Mutating a nanobody against a YopX domain protein

The site on this target, a YopX domain-containing protein from Hyphomicrobiales, poses a mixed chemical problem. Its strands offer aromatic rings and backbone groups, while the neighbouring loops are rich in aspartate and serine. A binder has to cover the nonpolar surfaces without leaving polar groups stripped of water and unpaired. The structures here are computed rather than measured, so every effect on binding is a prediction.

Target sequence: MKYYVSFQQFDKSIGRPIDNPSSSDFETDELGMLPAVGDYVHLEPLKDRDSPRYSGRVKSRLFTYYDDTRCGINIVVEENDDDKWGEVIKE

Starting nanobody (VHH, 121 residues): QVQLVESGGGLVQAGGSLRLSCAASGFTDTDYQGHWYRQAPGKEREWVAAISSSGGTTHYADSVKGRFTISRDNAKNTVYLQMNSLKPEDTAVYYCNVRKREEYGLKKQYWGQGTQVTVSA

A model of the two together, with the target as the first chain:
């Protein structure tokens, strides 16, 4: 099974997921490396150093099985105001 | 096929303003993120700004916050960058980048050819 992992951020102002500026989409053949609902994550920017980092907790995961060999996984992350937990990991 | 065409670059004196446009064609809808990047000679390409598909959420690099504004007009499939209070260090080729969720939910990137912005002292 090949997994296609993508991230979105939850936009509280419109009540739905939107794409985020950080590109962290990837492919994997192992599920055990994915964050679970409730985990804290940092979505680090691509190569450039001035891109915004998006941090929060995993709100939901959607698995779309296209066939017996391919599955898309969309992980929605929700940012919390003044959430210092995402910064503690660096220390 | 998808095409991104930037326009609005040119030569301007420090303190001046320019408005860049990125006309997108070949998309079947407007459900894509808009981005601007820039690259100065001899430097790595750097991210400048991003806008959500609706235009409701924007992000900026620290070096341009308060001076640049990203916007979009979905009726025209166009993304804009209003650049005010320009500095010589803003001199670069500016690239439009679009990110659209496609096959298997993964985001595909599209790039324009770039437009030159030169800010003289």
């Amino acid at each position: 099974m090949k997994y296609y992992v993508s991230f979105q951020q939850f936009d509280k102002s419109i009540g739905r997921p939107i794409d985020n500026p950080s590109s962290s989409d990837f492919e994997t053949d192992e599920l055990g490396m994915l964050p679970a609902v409730g985990d804290y994550v940092h979505l680090e920017p691509l190569k450039d150093r001035d891109s915004p980092r998006y941090s929060g907790r995993v709100k939901s995961r959607l698995f779309t099985y296209y066939d017996d060999t391919r599955c898309g996984i969309n992980i929605v992350v929700e940012e919390n105001d003044d959430d210092k937990w995402g910064e503690v990991i660096k220390e | 096929q998808v095409q991104l065409v930037e326009s609005g670059g040119g030569l301007v004196q420090a303190g001046g303003s320019l408005r860049l446009s990125c006309a997108a064609s070949g998309f079947t809808d407007t459900d894509y993120q808009g981005h601007w990047y820039r690259q100065a000679p001899g430097k790595e390409r750097e991210w400048v700004a991003a806008i959500s598909s609706s235009g409701g959420t924007t992000h900026y690099a620290d070096s341009v916050k308060g001076r640049f504004t990203i916007s979009r007009d979905n009726a025209k499939n166009t993304v804009y960058l209003q650049m005010n209070s320009l500095k010589p260090e803003d001199t670069a080729v500016y690239y439009c980048n679009v990110r659209k969720r496609e096959e298997y939910g993964l985001k595909k990137q599209y790039w324009g050819q770039g437009t030159q912005v030169t800010v003289s002292a």

Numbering runs sequentially along each chain rather than by an antibody scheme, and all mutations are in the binder. At the start, the binder's CDR3 loop meets the target's strands around Tyr4, Ser6 and Asp25. CDR1 and CDR2 touch the target's loop around Pro21, and framework Trp47 rests on the target's Asp50 to Pro52.

Trial 1 makes Y104P in CDR3, where the tyrosine packs against target Tyr4, Tyr66 and Arg70 and hydrogen-bonds to that arginine. The variant ranks worse, and no reliable binding mode emerges. Proline removes the aromatic ring and constrains the backbone, either of which could unsettle the loop.

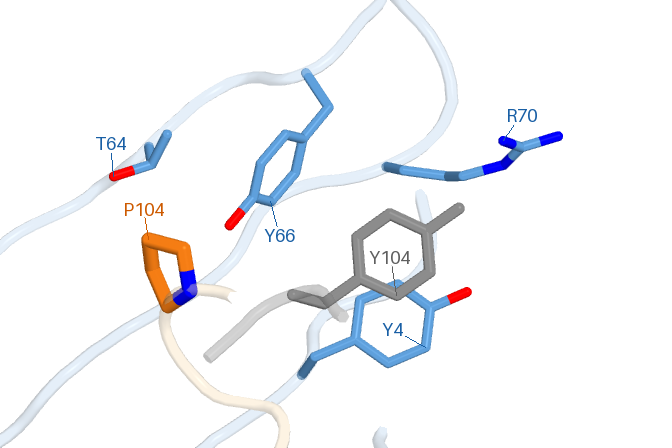
Y104P overlaid on the earlier pose near target Tyr4, Tyr66 and Arg70, with the old side chain gray, the new one orange and target residues blue. Each close-up shows one of several predicted models, with close polar atoms joined by dashes; some don't hold up in repeat predictions, and the text doesn't count them.

Trial 2 tests L106M, at a CDR3 leucine lying against target Tyr4 and Asp25. It ranks better and becomes the running best. Methionine keeps those contacts and also reaches target Phe26, probably because its longer, unbranched chain can follow the surface further.

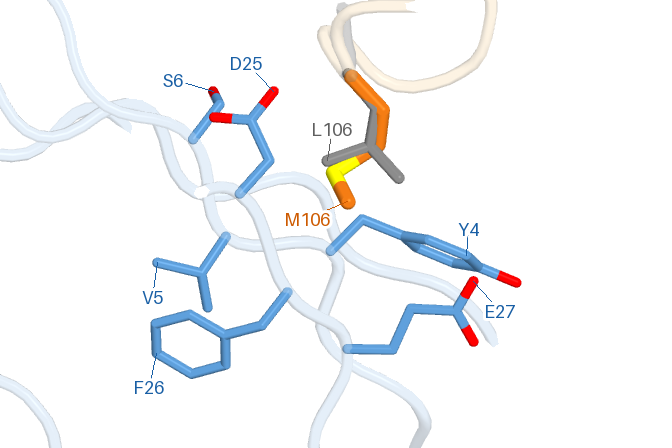
L106M with target Tyr4, Asp25 and Phe26.

In trial 3, G105D replaces a CDR3 glycine whose backbone hydrogen-bonds to target Ser6. The design ranks far worse and has no dependable pose. A negative charge may be unwelcome this close to target Asp25.

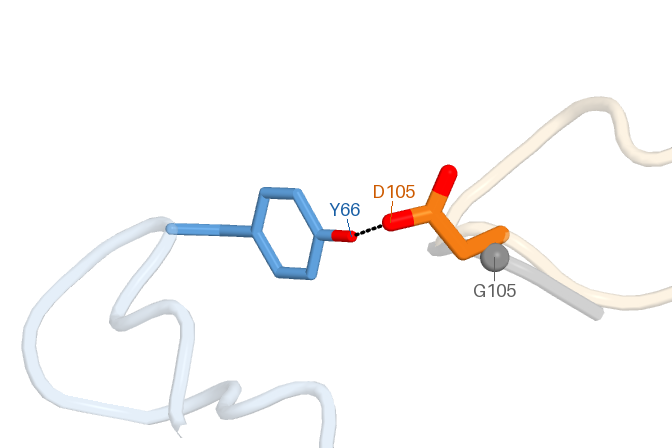
G105D with target Tyr66.

Trial 4 combines R99Y+Y104P+K107R, all in CDR3. Binder Arg99 hydrogen-bonds to the backbone of target Pro21, and Tyr104 lies on its patch of target Tyr4, Tyr66 and Arg70. Binder Lys107 bonds to the target's Phe7 backbone, touches Asp19, and holds Asp25 by a salt bridge and a backbone hydrogen bond. The combination ranks far worse, with its placement uncertain. The proline is already unfavourable in trial 1, but the other mutations may add to the loss.

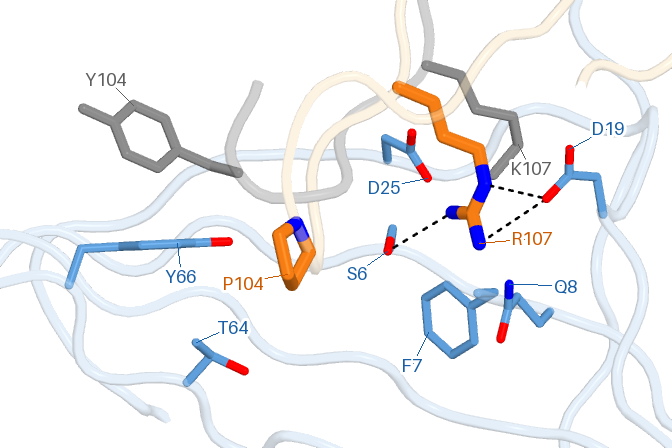
K107R and Y104P with target Phe7, Asp19, Asp25 and Tyr66.

Trial 5 is R101F+Y104F. The CDR3 arginine hydrogen-bonds to target Ser6, lies against Gln8 and forms a salt bridge with Asp19, while the tyrosine covers its usual patch. This pair ranks far worse, and the model cannot place it reliably. Losing a positive charge beside the target's aspartates is a plausible cause, though the two changes are not separated.

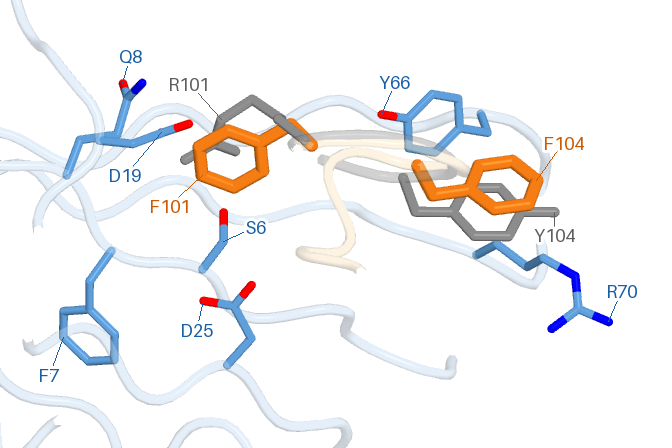
R101F+Y104F overlaid on the earlier pose, with target Gln8, Asp19, Tyr66 and Arg70.

Trial 6 brings G105N+K107I, replacing the glycine bonded to target Ser6 and the lysine engaged with target Phe7, Asp19 and Asp25. The result ranks better, and both mutations join Met106 in the running best. Binder Asn105 hydrogen-bonds to target Ser6 and Asn74, while Ile107 retains only the backbone bond to target Asp25. Binder Arg101 takes over the lysine's partners, bonding to the Phe7 backbone, lying against Asp19 and pairing with Asp25. Binder Gln33 loses its bond to the target's Asp19 backbone. The lysine's charge seems dispensable when a neighbouring arginine can serve both aspartates.

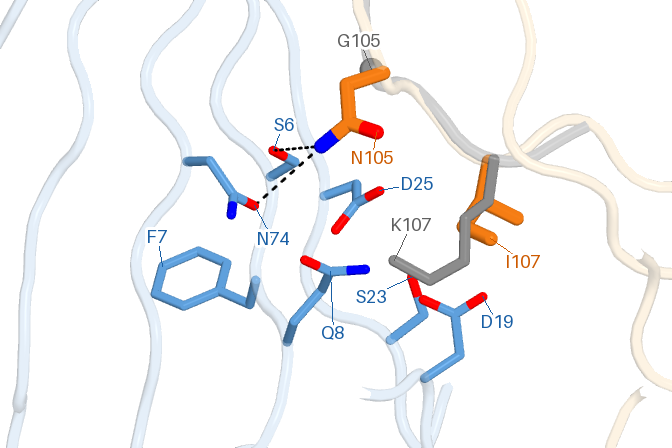
G105N+K107I with target Ser6, Asp19, Asp25 and Asn74.

Trial 7 applies N105G alone, removing the amide that bonds to target Ser6 and Asn74. It ranks worse. Glycine only grazes target Ser6, Asp25 and Tyr66. This isolates a contribution from the asparagine, most likely through its hydrogen bonds.

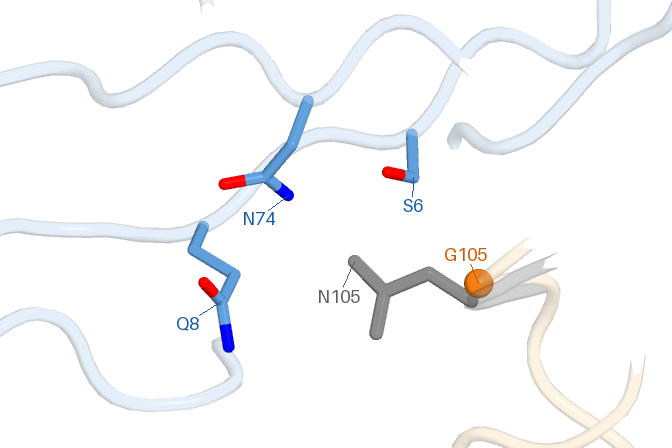
N105G with target Ser6, Gln8 and Asn74.

Trial 8 pairs Q33R+Y104R. The CDR1 glutamine rests on target Asp19, and the tyrosine both packs on its patch and bonds to target Arg70. The variant ranks far worse and lacks a trustworthy pose. An arginine facing target Arg70 could be repelled, although the CDR1 change may also matter.

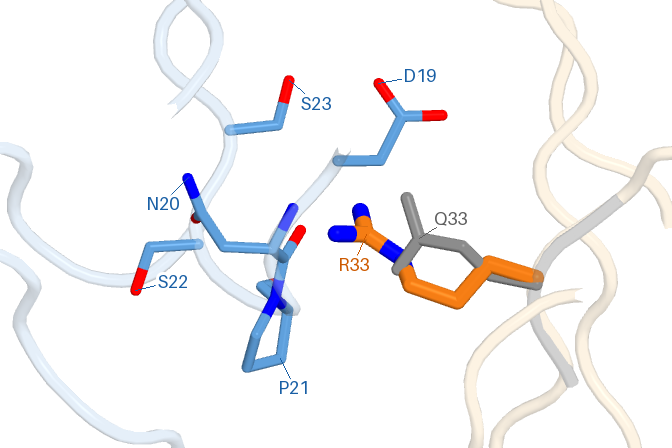
Q33R overlaid on the earlier pose, with target Asp19, Asn20 and Pro21.

For trial 9, R99I+Y104D+N105S alters the binder's links to the target's Pro21 backbone, the Tyr4 patch, and Ser6 and Asn74, respectively. It ranks far worse, with no settled binding mode. Aspartate might complement target Arg70, but it offers little surface to the target's tyrosines, and serine is shorter than the amide it replaces.

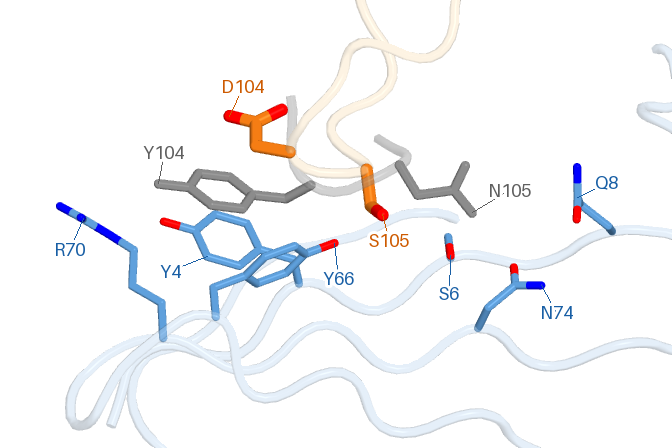
Y104D and N105S overlaid on the earlier pose, with target Tyr4, Ser6, Arg70 and Asn74.

Trial 10 makes Y104F+N105L+I107L, at residues that hydrogen-bond to target Arg70, to Ser6 and Asn74, and to Asp25, respectively. The design ranks far worse. Binder Phe104 preserves the ring packing but cannot bond to Arg70, and Leu105 makes only glancing contact. Binder Leu107 keeps the backbone bond and adds packing on Asp25, while Trp47 gains contact with target Pro21. The added packing apparently cannot make up for the lost hydrogen bonds.

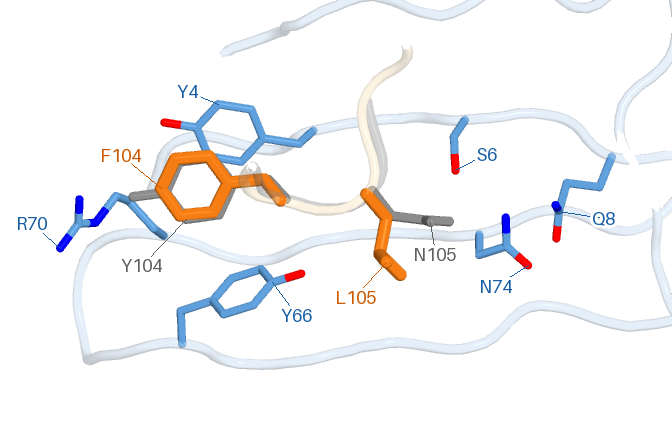
Y104F and N105L with target Tyr4, Ser6, Arg70 and Asn74.

Trial 11, R99E+Y104L+N105H, replaces the arginine bonded to target Pro21, the ring on the Tyr4 patch and the amide bonded to target Ser6 and Asn74. Its ranking is far worse, and its pose is unresolved. Charge reversal near an acidic surface and loss of the tyrosine are both possible causes.

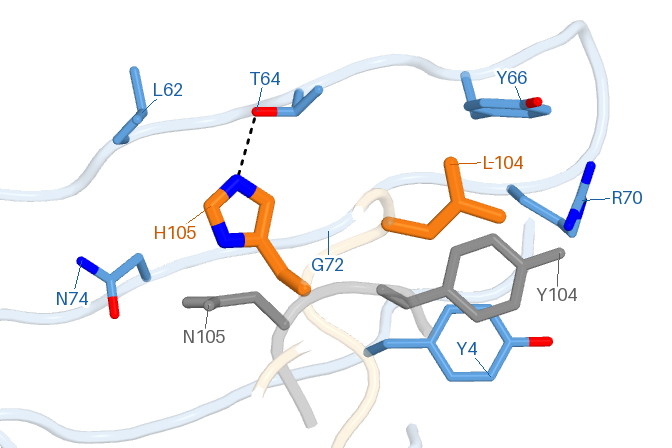
Y104L and N105H with target Tyr4, Tyr66, Arg70 and Asn74.

Trial 12 introduces Y104V+I107H, changing the tyrosine on its patch and the isoleucine whose backbone bonds to target Asp25. This ranks far worse. Valine still touches the patch, without the bond to target Arg70. Histidine keeps the backbone bond and adds packing and hydrogen bonds with target Asp19 and Asp25. Binder Thr57 gains contact with target Asp11 and Ile18, and the binder's Asn105 backbone bonds to target Tyr66. However, binder Arg101 loses its Phe7 bond and its packing on target Gln8 and Asp19. Histidine may be competing with that arginine, on top of any cost from the missing ring.

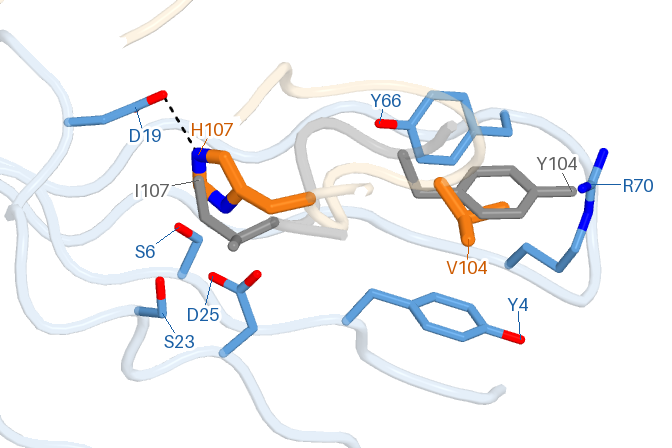
Y104V+I107H with target Tyr4, Asp19, Asp25 and Arg70.

In trial 13, R99Q+Y104G+N105G changes the side chains that meet target Pro21, the Tyr4 patch, and Ser6 and Asn74. The variant ranks far worse and cannot be positioned with confidence. Adjacent glycines remove contact surface and probably loosen CDR3.

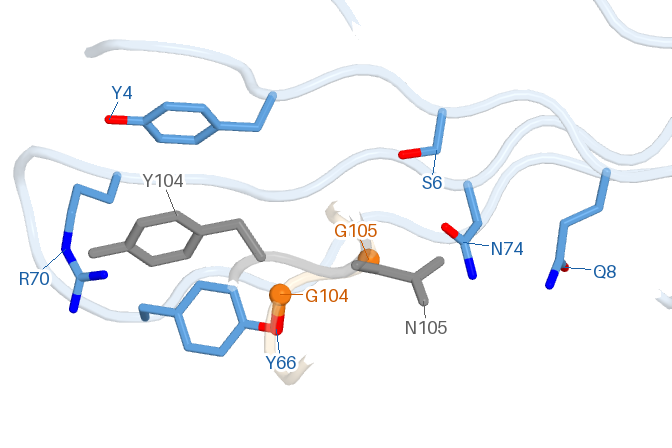
Y104G and N105G with target Tyr4, Ser6, Tyr66 and Asn74.

Trial 14 tests R101K alone. The arginine now bonds to the target's Phe7 backbone, lies against Gln8 and Asp19, and forms salt bridges with Asp19 and Asp25. Lysine ranks far worse and yields no reliable pose. Since the charge is retained, the likely requirement is arginine's broad guanidinium group, which can engage several acceptors at once.

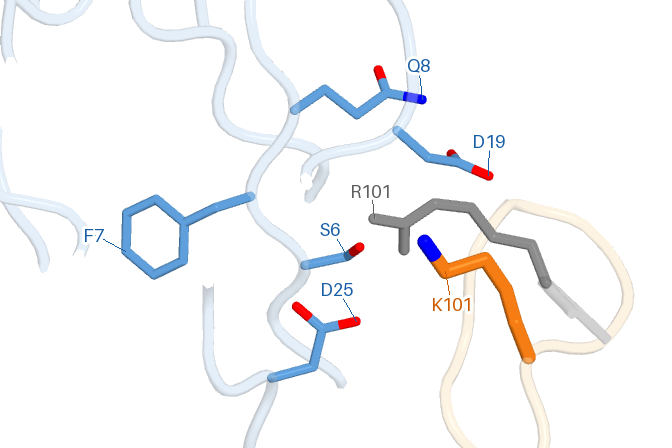
R101K with target Phe7, Gln8, Asp19 and Asp25.

Trial 15 is N105G+M106L+I107R. The old residues respectively bond to target Ser6 and Asn74, cover Tyr4, Asp25 and Phe26, and hold Asp25 through the backbone. The set ranks far worse. Binder Arg107 adds a salt bridge to target Asp25 and hydrogen bonds to Ser23 and the Asn20 backbone. Binder Gln33 regains its bond to target Asp19, and Thr57 contacts target Asp11 and Ile18. Yet glycine loses the asparagine's bonds and leucine misses Phe26. Both reversions are the poorer choice in single-mutation comparisons, so the arginine's own effect is unclear.

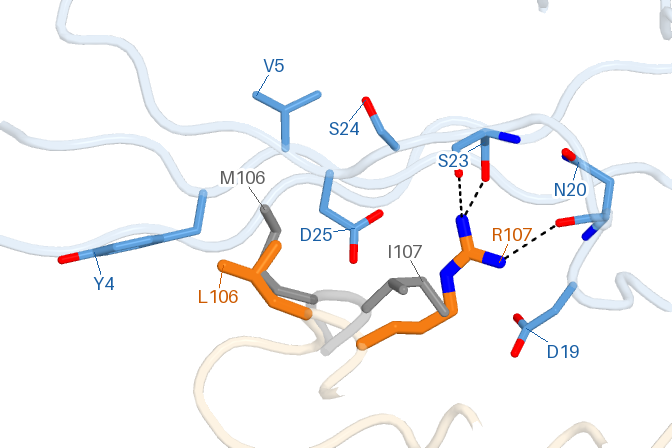
M106L and I107R with target Tyr4, Asn20, Ser23 and Asp25.

Trial 16 combines T30N+R99K+Q109E. Binder Thr30 in CDR1 and Gln109 in CDR3 have no persistent target contact, and Arg99 bonds to the target's Pro21 backbone. The design ranks better, and all three mutations enter the running best. Binder Asn30 still makes no lasting contact, Lys99 just brushes target Pro21 and Asp48, and Glu109 brushes target Lys47. Complementary charges might help, but these faint contacts do not explain the gain or single out a mutation.

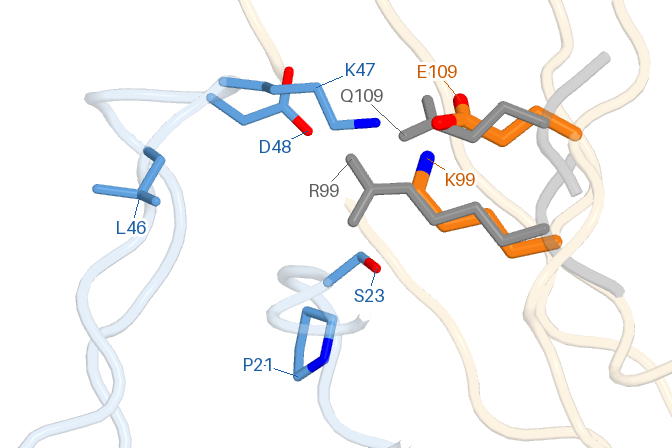
R99K and Q109E with target Pro21, Lys47 and Asp48.

Trial 17 makes H59I+R101A+M106K. The CDR2 histidine rests on target Pro21 and Pro52, the arginine bridges target Asp19 and Asp25, and the methionine covers target Tyr4, Asp25 and Phe26. It ranks far worse, leaving the pose uncertain. Given trial 14, removing the arginine could be sufficient, though a charge against the aromatic residues may also hurt.

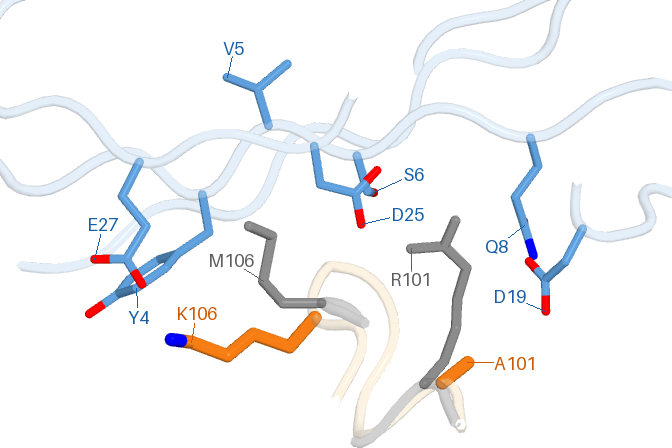
R101A and M106K overlaid on the earlier pose, with target Tyr4, Gln8, Asp19 and Asp25.

Trial 18 tries H35A+H59V+Y104W. Both histidines, in CDR1 and CDR2, touch target Pro21, with His59 also on Pro52, and the tyrosine occupies its patch. The variant ranks far worse, without a convincing binding mode. Smaller residues may leave the prolines uncovered, and tryptophan may not fit where tyrosine does.

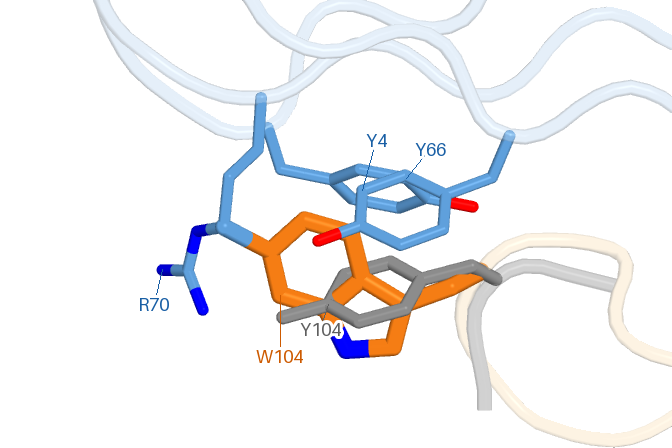
Y104W with target Tyr4, Tyr66 and Arg70.

Trial 19 is R101H+Y104F, replacing the arginine between target Asp19 and Asp25 and the tyrosine bonded to target Arg70. This ranks far worse, and no firm pose is found. Histidine is shorter and mostly neutral, so it probably cannot bridge the aspartates, while phenylalanine lacks the bonding hydroxyl.

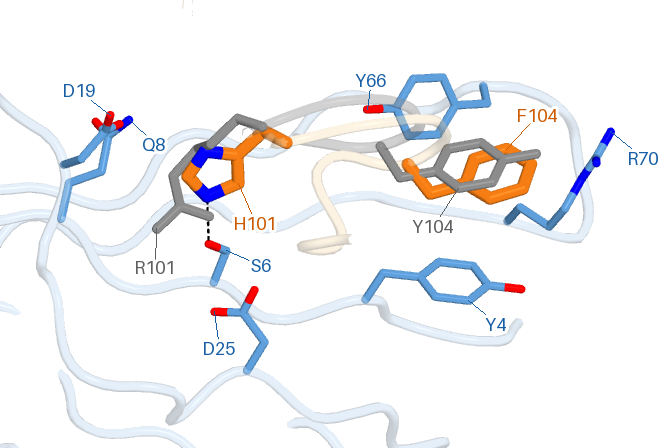
R101H+Y104F with target Asp19, Asp25, Tyr66 and Arg70.

The overall best is the design from trial 16, carrying T30N+R99K+G105N+L106M+K107I+Q109E. It ranks far better than the start, and its predicted interface is confident.

Final sequence: QVQLVESGGGLVQAGGSLRLSCAASGFTDNDYQGHWYRQAPGKEREWVAAISSSGGTTHYADSVKGRFTISRDNAKNTVYLQMNSLKPEDTAVYYCNVKKREEYNMIKEYWGQGTQVTVSA

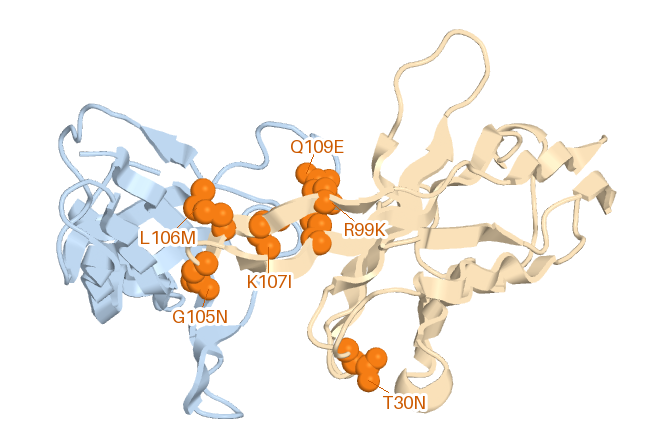
The whole final complex, with the target pale blue, the binder pale orange and the side chains that differ from the start as orange spheres.

The predictions favor an interface centred on the binder's CDR3. Position 101 calls for arginine, joining target Asp19, Asp25 and the Phe7 backbone. Position 104 favors tyrosine against target Tyr4, Tyr66 and Arg70. Every variant replacing it ranks lower, although only proline is tested alone. Position 105 favors a neutral amide for target Ser6 and Asn74, and position 106 a long, flexible nonpolar chain that reaches target Phe26. Position 107 holds target Asp25 through its backbone, and isoleucine serves there alongside Asn105. Binder Asn30, Lys99 and Glu109 are favored only as a group.

Around this core, binder Gln33 meets target Asp19 and Asn20, and binder His35, Ala50 and His59 cover target Pro21. Framework Tyr37 bonds to target Asp48, and framework Trp47 lies along the same target loop as far as Pro52. Binder Glu46 remains near the like-charged target Asp50, a possible liability that goes untested. The models argue against lysine at 101, proline at 104 and aspartate at 105, and against trading the core hydrogen bonds for new contacts elsewhere.